The target is cytochrome c oxidase subunit 2 from Alicyclobacillus.

Target sequence: MKWLWLGVAAAAGLAAGCGAASSGGNTAPPADAVKVNVEASNWKWTIDKTTFKVGQPIDFRVRATEGAHGFSIAGTNINQTVAQGQDPVDVVWKPDKPGTYTIQCDVYCGTGHGSMQTQITVTP

Starting antibody Fv, numbered sequentially along each chain: VH: QVQLVQSGAEVKKPGASVKVSCKASGYTFTKYTINWVRQAPGQGLEWMGDIYPNVGYAQYDKKFQGRVTMTRDTSISTAYMELSRLRSDDTAVYYCARFYVKADYPKGLDVWGQGTTVTVSS VL: DIQMTQSPSFLSASVGDRVTITCRASQGIDSYLAWYQQKPEKAPKRLIYAASSLASGVPSRFSGSGSGTEFTLTISSLQPEDFATYYCQQYFDIFFTFGQGTKLEIK

Nothing here is measured in a lab: the structures and the effect of every change are computed predictions.

## Candidate 1

The substitutions are N to F at VH position 54 and Y to L at VH position 105. N54, in CDR-H2, rests against target T81 and hydrogen bonds to it, while Y105, in CDR-H3, has no consistent target contact.

Under this pair, the interface is predicted to become much weaker. No reliable binding pose emerges, so there are no new contacts to interpret. Phenylalanine cannot make asparagine's side-chain hydrogen bond, which may matter, but the two substitutions are not separated.

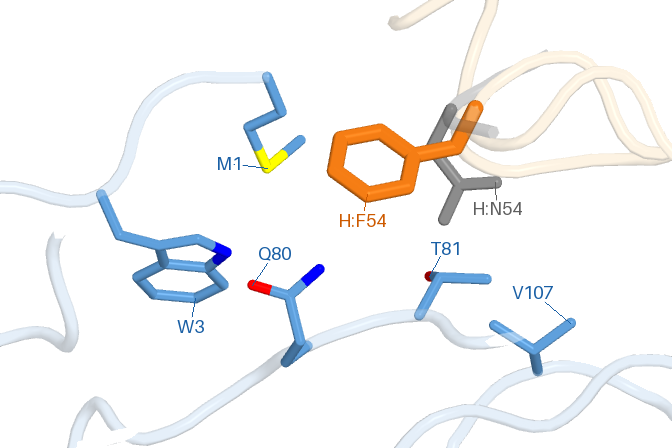
N to F at VH position 54, with the old side chain gray, the new one orange, and target residues including Q80, T81 and V107 blue. In every panel, a dashed line is a polar contact in that particular model; the text goes by what most predictions agree on, which may be fewer bonds.

## Candidate 2

VH takes V to D at position 55, V to L at position 101 and D to Y at position 104. V55 lies against target T81 and A83, and its backbone hydrogen bonds to target Q86. V101 touches target Y108, and D104 hydrogen bonds to target H113.

Against the target, this variant is predicted to perform far worse than the starting design. Its placement is uncertain. Putting a charge where valine packs could be costly, as could disturbing the CDR-H3 contacts.

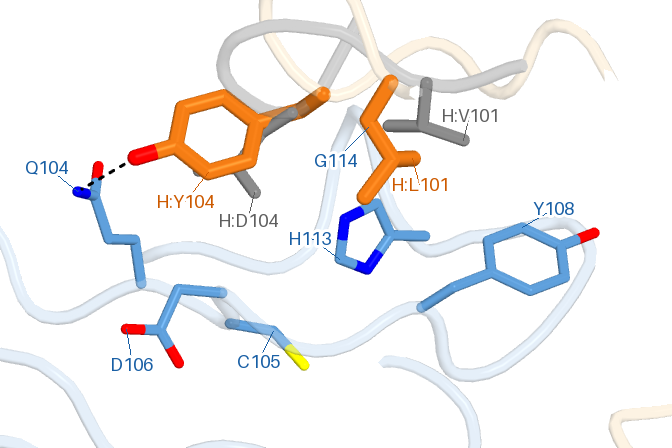
D to Y at VH position 104 and V to L at VH position 101, with target D106, Y108 and H113.

## Candidate 3

This one combines G to D at VH position 56 with I to V at VL position 94. G56 has no regular partner on the target, and I94, in CDR-L3, only grazes target C109.

Should the binder carry both, its predicted affinity rises sharply. The pose shifts, with VL V94 settling against target C109 and VH D56 just brushing target Q86. VH V101 now packs against target V107 instead of Y108, while forming a backbone-to-backbone hydrogen bond with Y108. VH K102 meets target D106, and VH D104 lets go of target H113.

The smaller valine may let the Fv seat more snugly, though the aspartate could also contribute. Both substitutions are carried forward.

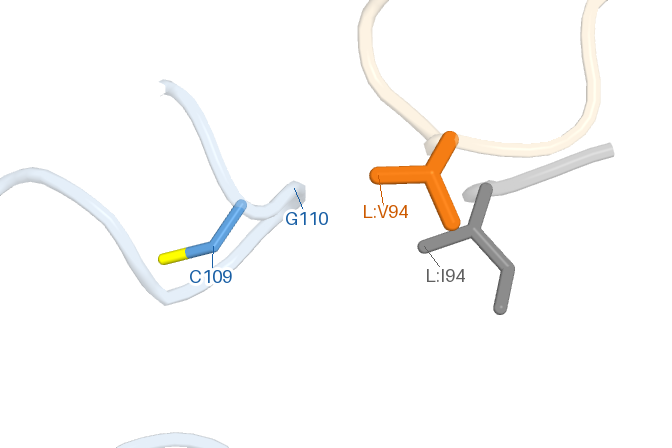
I to V at VL position 94, with target C109 and G110.

## Candidate 4

The updated design receives N to F at VH position 54 and Y to L at VH position 105. N54 still hydrogen bonds to target T81, and Y105 still lacks a lasting contact.

With these substitutions, the modelled interface becomes much weaker than in the best design so far. F54 touches target T81 without the hydrogen bond, and L105 finds no partner. VH Y52 gains a hydrogen bond to the target Y108 backbone and VH V55 reaches target V82, but VH K102 stops packing against target D106. The losses may outweigh the additions.

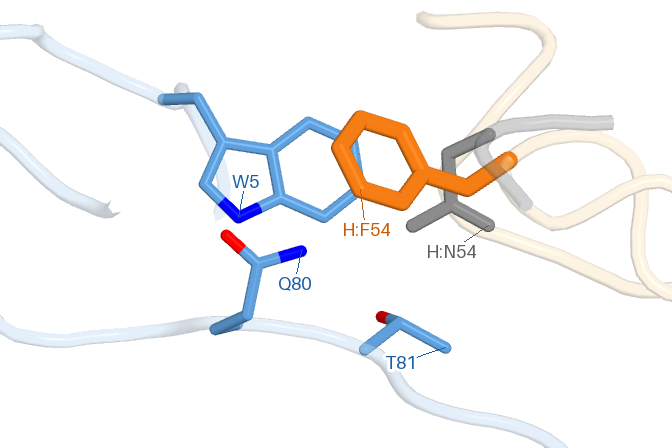
N to F at VH position 54, with target W5, Q80 and T81.

## Candidate 5

Here N to F at VH position 54 and Y to L at VH position 105 come with D to S at VL position 30. Of the old residues, only N54 consistently engages the target, at T81.

The variant is expected to perform far worse than the best design so far. It has no dependable pose, so all we learn is that removing this CDR-L1 charge does not rescue the VH pair.

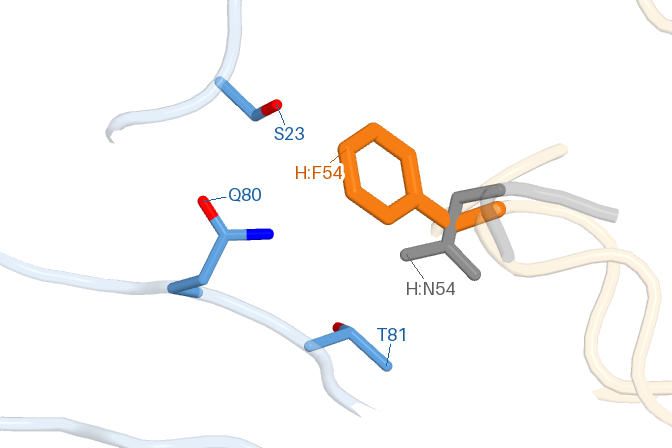
N to F at VH position 54, with target S23, Q80 and T81.

## Candidate 6

The substitutions are K to R at VH position 102 and F to L at VL position 96. K102 lies against target D106 and forms a salt bridge with it, while F96 makes no sustained target contact.

If the binder carries these, its computed affinity falls steeply. The pose moves, R102 only skims target N79 and D106, and VH V101 comes away from target V107. L96 stays out of contact. Arginine keeps the charge, but its broader tip may fit poorly in this setting, or the VL change may alter the seating indirectly.

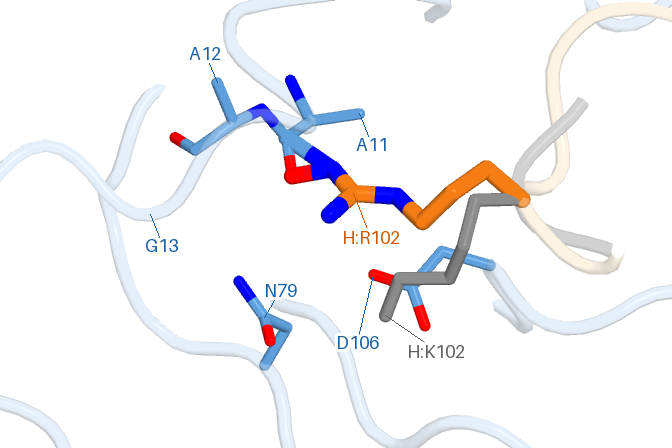
K to R at VH position 102, with the old binder overlaid on the new pose and target residues including N79 and D106.

## Candidate 7

This candidate joins N to F at VH position 54 and Y to L at VH position 105 to F to L at VL position 96. N54 hydrogen bonds to target T81, and the other two have no stable contact.

Under the three substitutions, the interface is predicted to weaken greatly. Without a trustworthy pose, contacts cannot explain the drop, although it matches the earlier results with this VH pair.

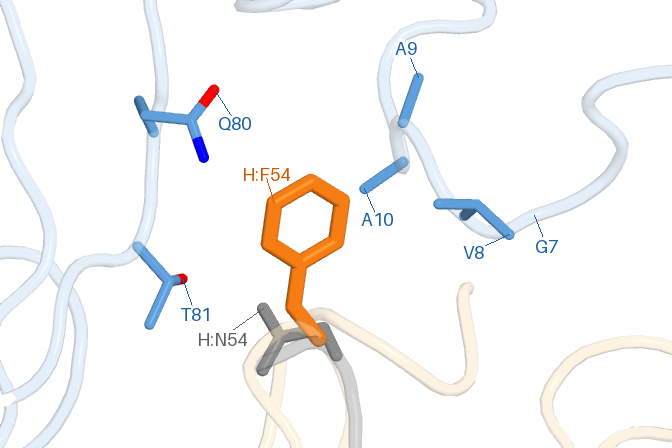
N to F at VH position 54, with target residues including Q80 and T81.

## Candidate 8

VH takes Y to Q at position 57 and P to W at position 106. Y57 spreads across target G67, A68, A83 and Q84 and hydrogen bonds to Q84. P106 sits against target Y108.

In the prediction, this variant does far worse than the best design so far, and no clear binding mode appears. Glutamine probably cannot cover those small target residues as a flat ring does. Tryptophan adds bulk and removes proline's restraint on the loop, so either change could be responsible.

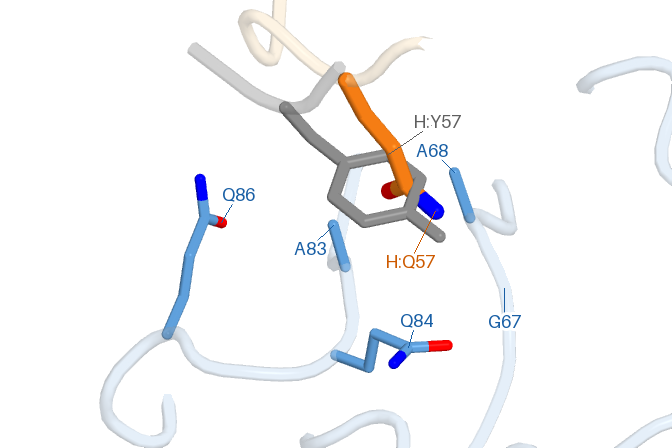
Y to Q at VH position 57, with target G67, A68, A83, Q84 and Q86.

## Candidate 9

The VH substitutions are N to F at position 54, Y to V at position 100 and K to R at position 102. N54 hydrogen bonds to target T81, Y100 has no consistent contact, and K102 pairs with target D106.

With all three in place, affinity is expected to fall a long way. F54 touches target T81 and V100 remains uninvolved. R102 keeps the salt bridge, hydrogen bonds to target N79 and T81, and leans on target V107. VL Y32, however, loses target Y108. That loss and the missing N54 hydrogen bond may contribute, but the contacts do not readily explain so large a drop.

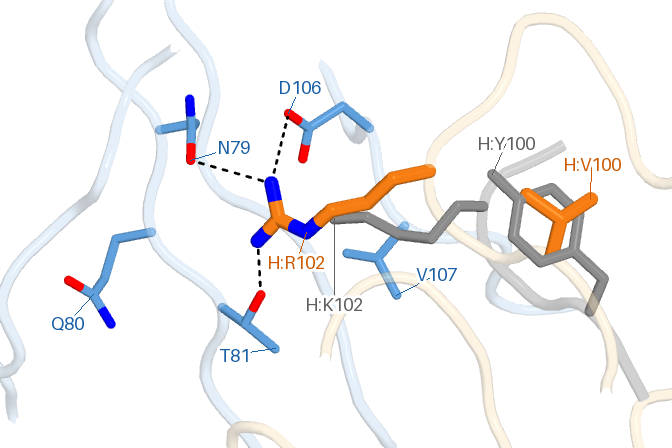
K to R at VH position 102 and Y to V at VH position 100, with target N79, T81, D106 and V107.

## Candidate 10

VH receives P to T at position 53, N to F at position 54 and F to M at position 99. P53 has no regular target contact, N54 hydrogen bonds to target T81, and F99 rests on target Y108.

Under these substitutions, the modelled interface becomes stronger. F54 now spans target T81 and V107, while neither T53 nor M99 holds a contact. VH D104 recovers its hydrogen bond and packing with target H113. Meanwhile VH V101 leaves target V107, and VH K102 loses its salt bridge to target D106.

Since F54 also appears in much poorer variants, its surroundings seem to matter. Replacing the neighbouring proline or the ring at 99 may help a hydrophobic residue fit at 54. All three are carried forward.

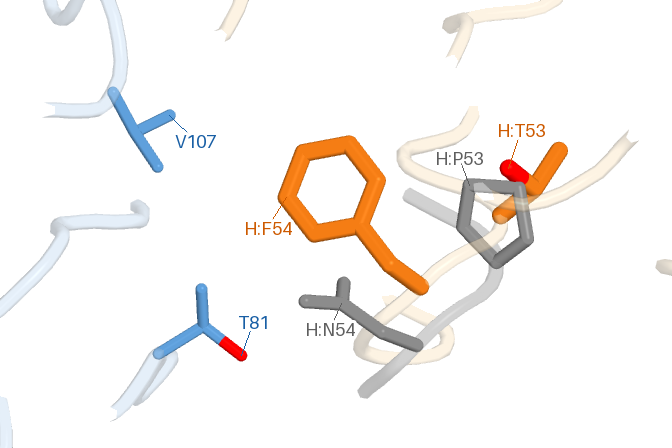
N to F at VH position 54 and P to T at VH position 53, with target T81 and V107.

## Candidate 11

The substitutions are Y to F at VH position 52, V to K at VH position 101 and V to G at VL position 94. Y52 touches target A68, V101 shares a backbone hydrogen bond with target Y108, and V94 sits against target C109.

This variant is predicted to perform far worse than the best design so far. F52 and K101 preserve those contacts, but glycine has no side chain to offer C109. Hydrogen bonds from VH V55 to target Q86 and VH Y57 to target Q84 disappear, as does VH D104's packing on target H113, although VH K102 regains its salt bridge. Losing the valine's support or the tyrosine's hydroxyl may loosen the wider interface.

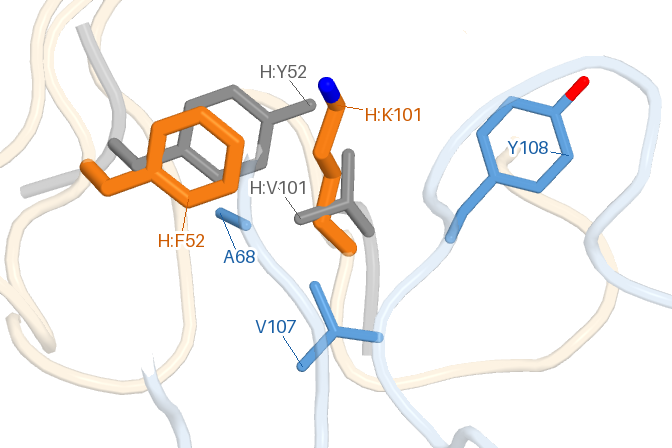
V to K at VH position 101 and Y to F at VH position 52, with target A68, V107 and Y108.

## Candidate 12

Here Y to F at VH position 52 is paired with D to E at VL position 93. Y52 contacts target A68, and D93 lightly brushes target T111.

Should the binder carry this pair, its predicted affinity drops sharply. Both new residues keep the old contacts, yet VH V55 loses its hydrogen bond to target Q86, VH D104 its packing on target H113, and VL V94 its contact with target C109. The overlap with candidate 11 suggests that the Y52 hydroxyl helps position the binder, though neither candidate isolates it.

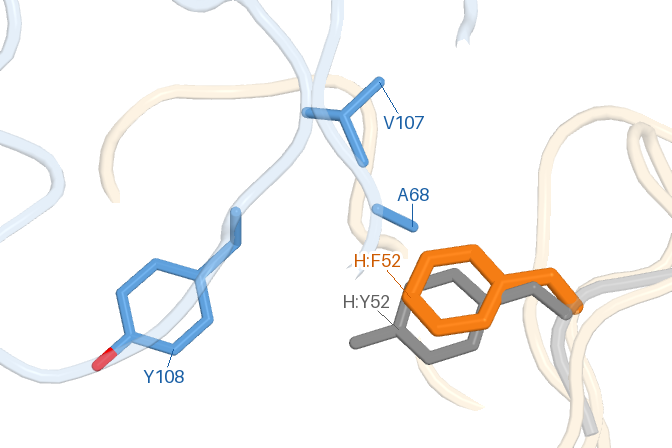
Y to F at VH position 52, with target A68, V107 and Y108.

## Candidate 13

VH takes K to R at position 102 and Y to L at position 105. At this stage K102 hydrogen bonds to target N79 and touches target V107, while Y105 has no persistent partner.

Under this pair, the computed interface becomes neither clearly stronger nor weaker, and neither substitution is kept. R102 retains the V107 contact without the hydrogen bond, and L105 remains unengaged. Arginine may be easier to tolerate here because there is no lysine salt bridge to disturb.

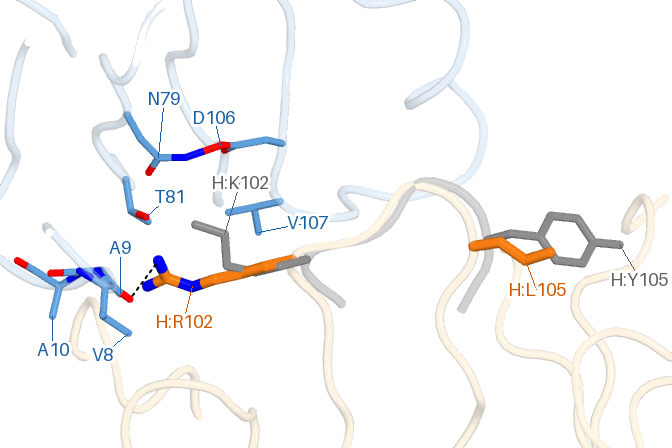
K to R at VH position 102 and Y to L at VH position 105, with target N79, T81, D106 and V107.

## Candidate 14

The VH substitutions are T to S at position 33, K to R at position 102 and P to G at position 106. T33 has no consistent contact, K102 engages target N79 and V107, and P106 lies against target Y108.

The variant is expected to fare far worse than the best design so far, and its pose is unresolved. Because R102 is tolerated in candidate 13, suspicion falls on the other two. Glycine would remove proline's packing surface and loosen CDR-H3, but an effect of S33 cannot be excluded.

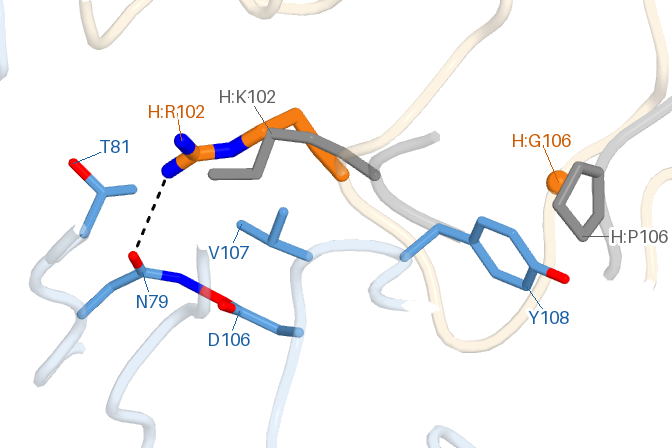
K to R at VH position 102 and P to G at VH position 106, with target N79, D106, V107 and Y108.

## Candidate 15

This one combines F to I at VH position 54 with F to L at VL position 96. F54 covers target T81 and V107, and F96 has no lasting target contact.

If the binder carries both, its predicted affinity rises. I54 touches only target T81, and L96 stays clear of the target. VH Y52 gains a hydrogen bond to the target Y108 backbone, and VH K102 re-forms its salt bridge with target D106.

The more compact isoleucine may leave room for these polar contacts. L96 also appears in poor candidates, but could help indirectly here. Both are carried forward.

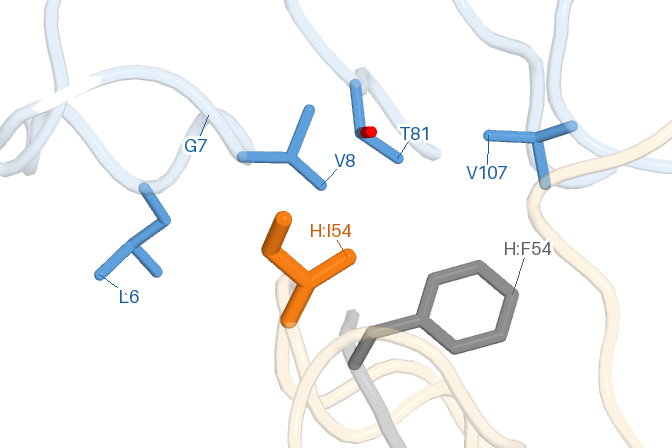
F to I at VH position 54, with target residues including T81 and V107.

## Candidate 16

VH receives I to V at position 54 and V to T at position 55. I54 touches target T81, while V55 rests on target T81 and A83 and hydrogen bonds through its backbone to target Q86.

Under these substitutions, the interface is predicted to become weaker. The new residues keep the same partners, so the contact pattern does not explain it. Trimming a carbon at 54 and swapping a methyl for a hydroxyl at 55 may thin the nonpolar packing.

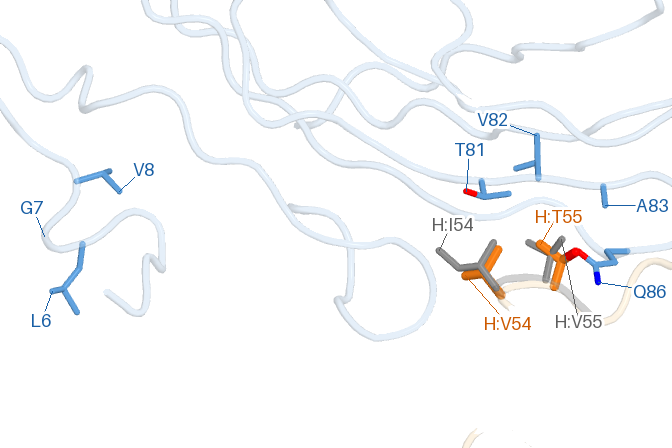
V to T at VH position 55 and I to V at VH position 54, with target T81, V82, A83 and Q86.

## What the predictions favor

Candidate 15 is the best design overall, with a confidently modelled interface and far better predicted binding than the start. It carries T53, I54, D56 and M99 in VH, and V94 and L96 in VL.

Final sequence: VH: QVQLVQSGAEVKKPGASVKVSCKASGYTFTKYTINWVRQAPGQGLEWMGDIYTIVDYAQYDKKFQGRVTMTRDTSISTAYMELSRLRSDDTAVYYCARMYVKADYPKGLDVWGQGTTVTVSS VL: DIQMTQSPSFLSASVGDRVTITCRASQGIDSYLAWYQQKPEKAPKRLIYAASSLASGVPSRFSGSGSGTEFTLTISSLQPEDFATYYCQQYFDVFLTFGQGTKLEIK

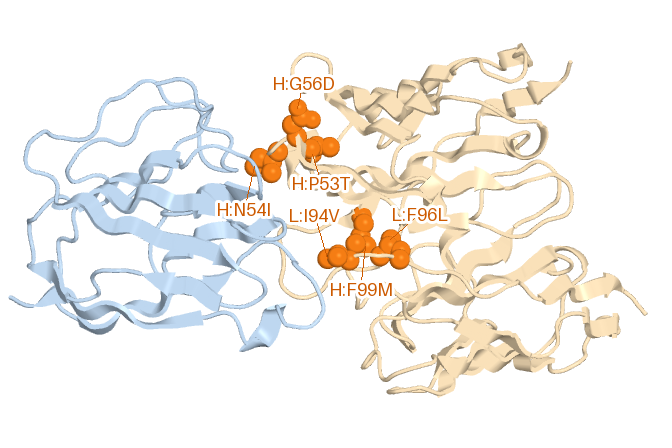
The whole final complex, with the target pale blue, the binder pale orange and the side chains that differ from the start as orange spheres.

In CDR-H2, the predictions favor branched hydrophobic residues at VH 54 and 55 over the target's T81 to A83 strand, with I54 tested only alongside T53 and M99. Tyrosines flank them. VH Y52 hydrogen bonds to the target Y108 backbone, and VH Y57 covers target G67, A68, A83 and Q84.

The other main site is the target stretch from D106 to H113. VH V101, VH P106 and VL Y32 give target Y108 nonpolar and aromatic surfaces, with backbone hydrogen bonds from VH V101 and VL F92. The favored design also sets VL F92 against target T111, a small hydrophobic valine at VL 94 against target C109, VH K102 opposite target D106, and VH D104 beside target H113.

The predictions argue against polar or charged residues at VH 55, replacing the tyrosines at VH 52 and 57 or the proline at VH 106, and glycine at VL 94. Arginine at VH 102 never accompanies a gain, and phenylalanine at VH 54 fares poorly while P53 and F99 remain. Since every candidate changes several residues, these preferences are best applied as combinations.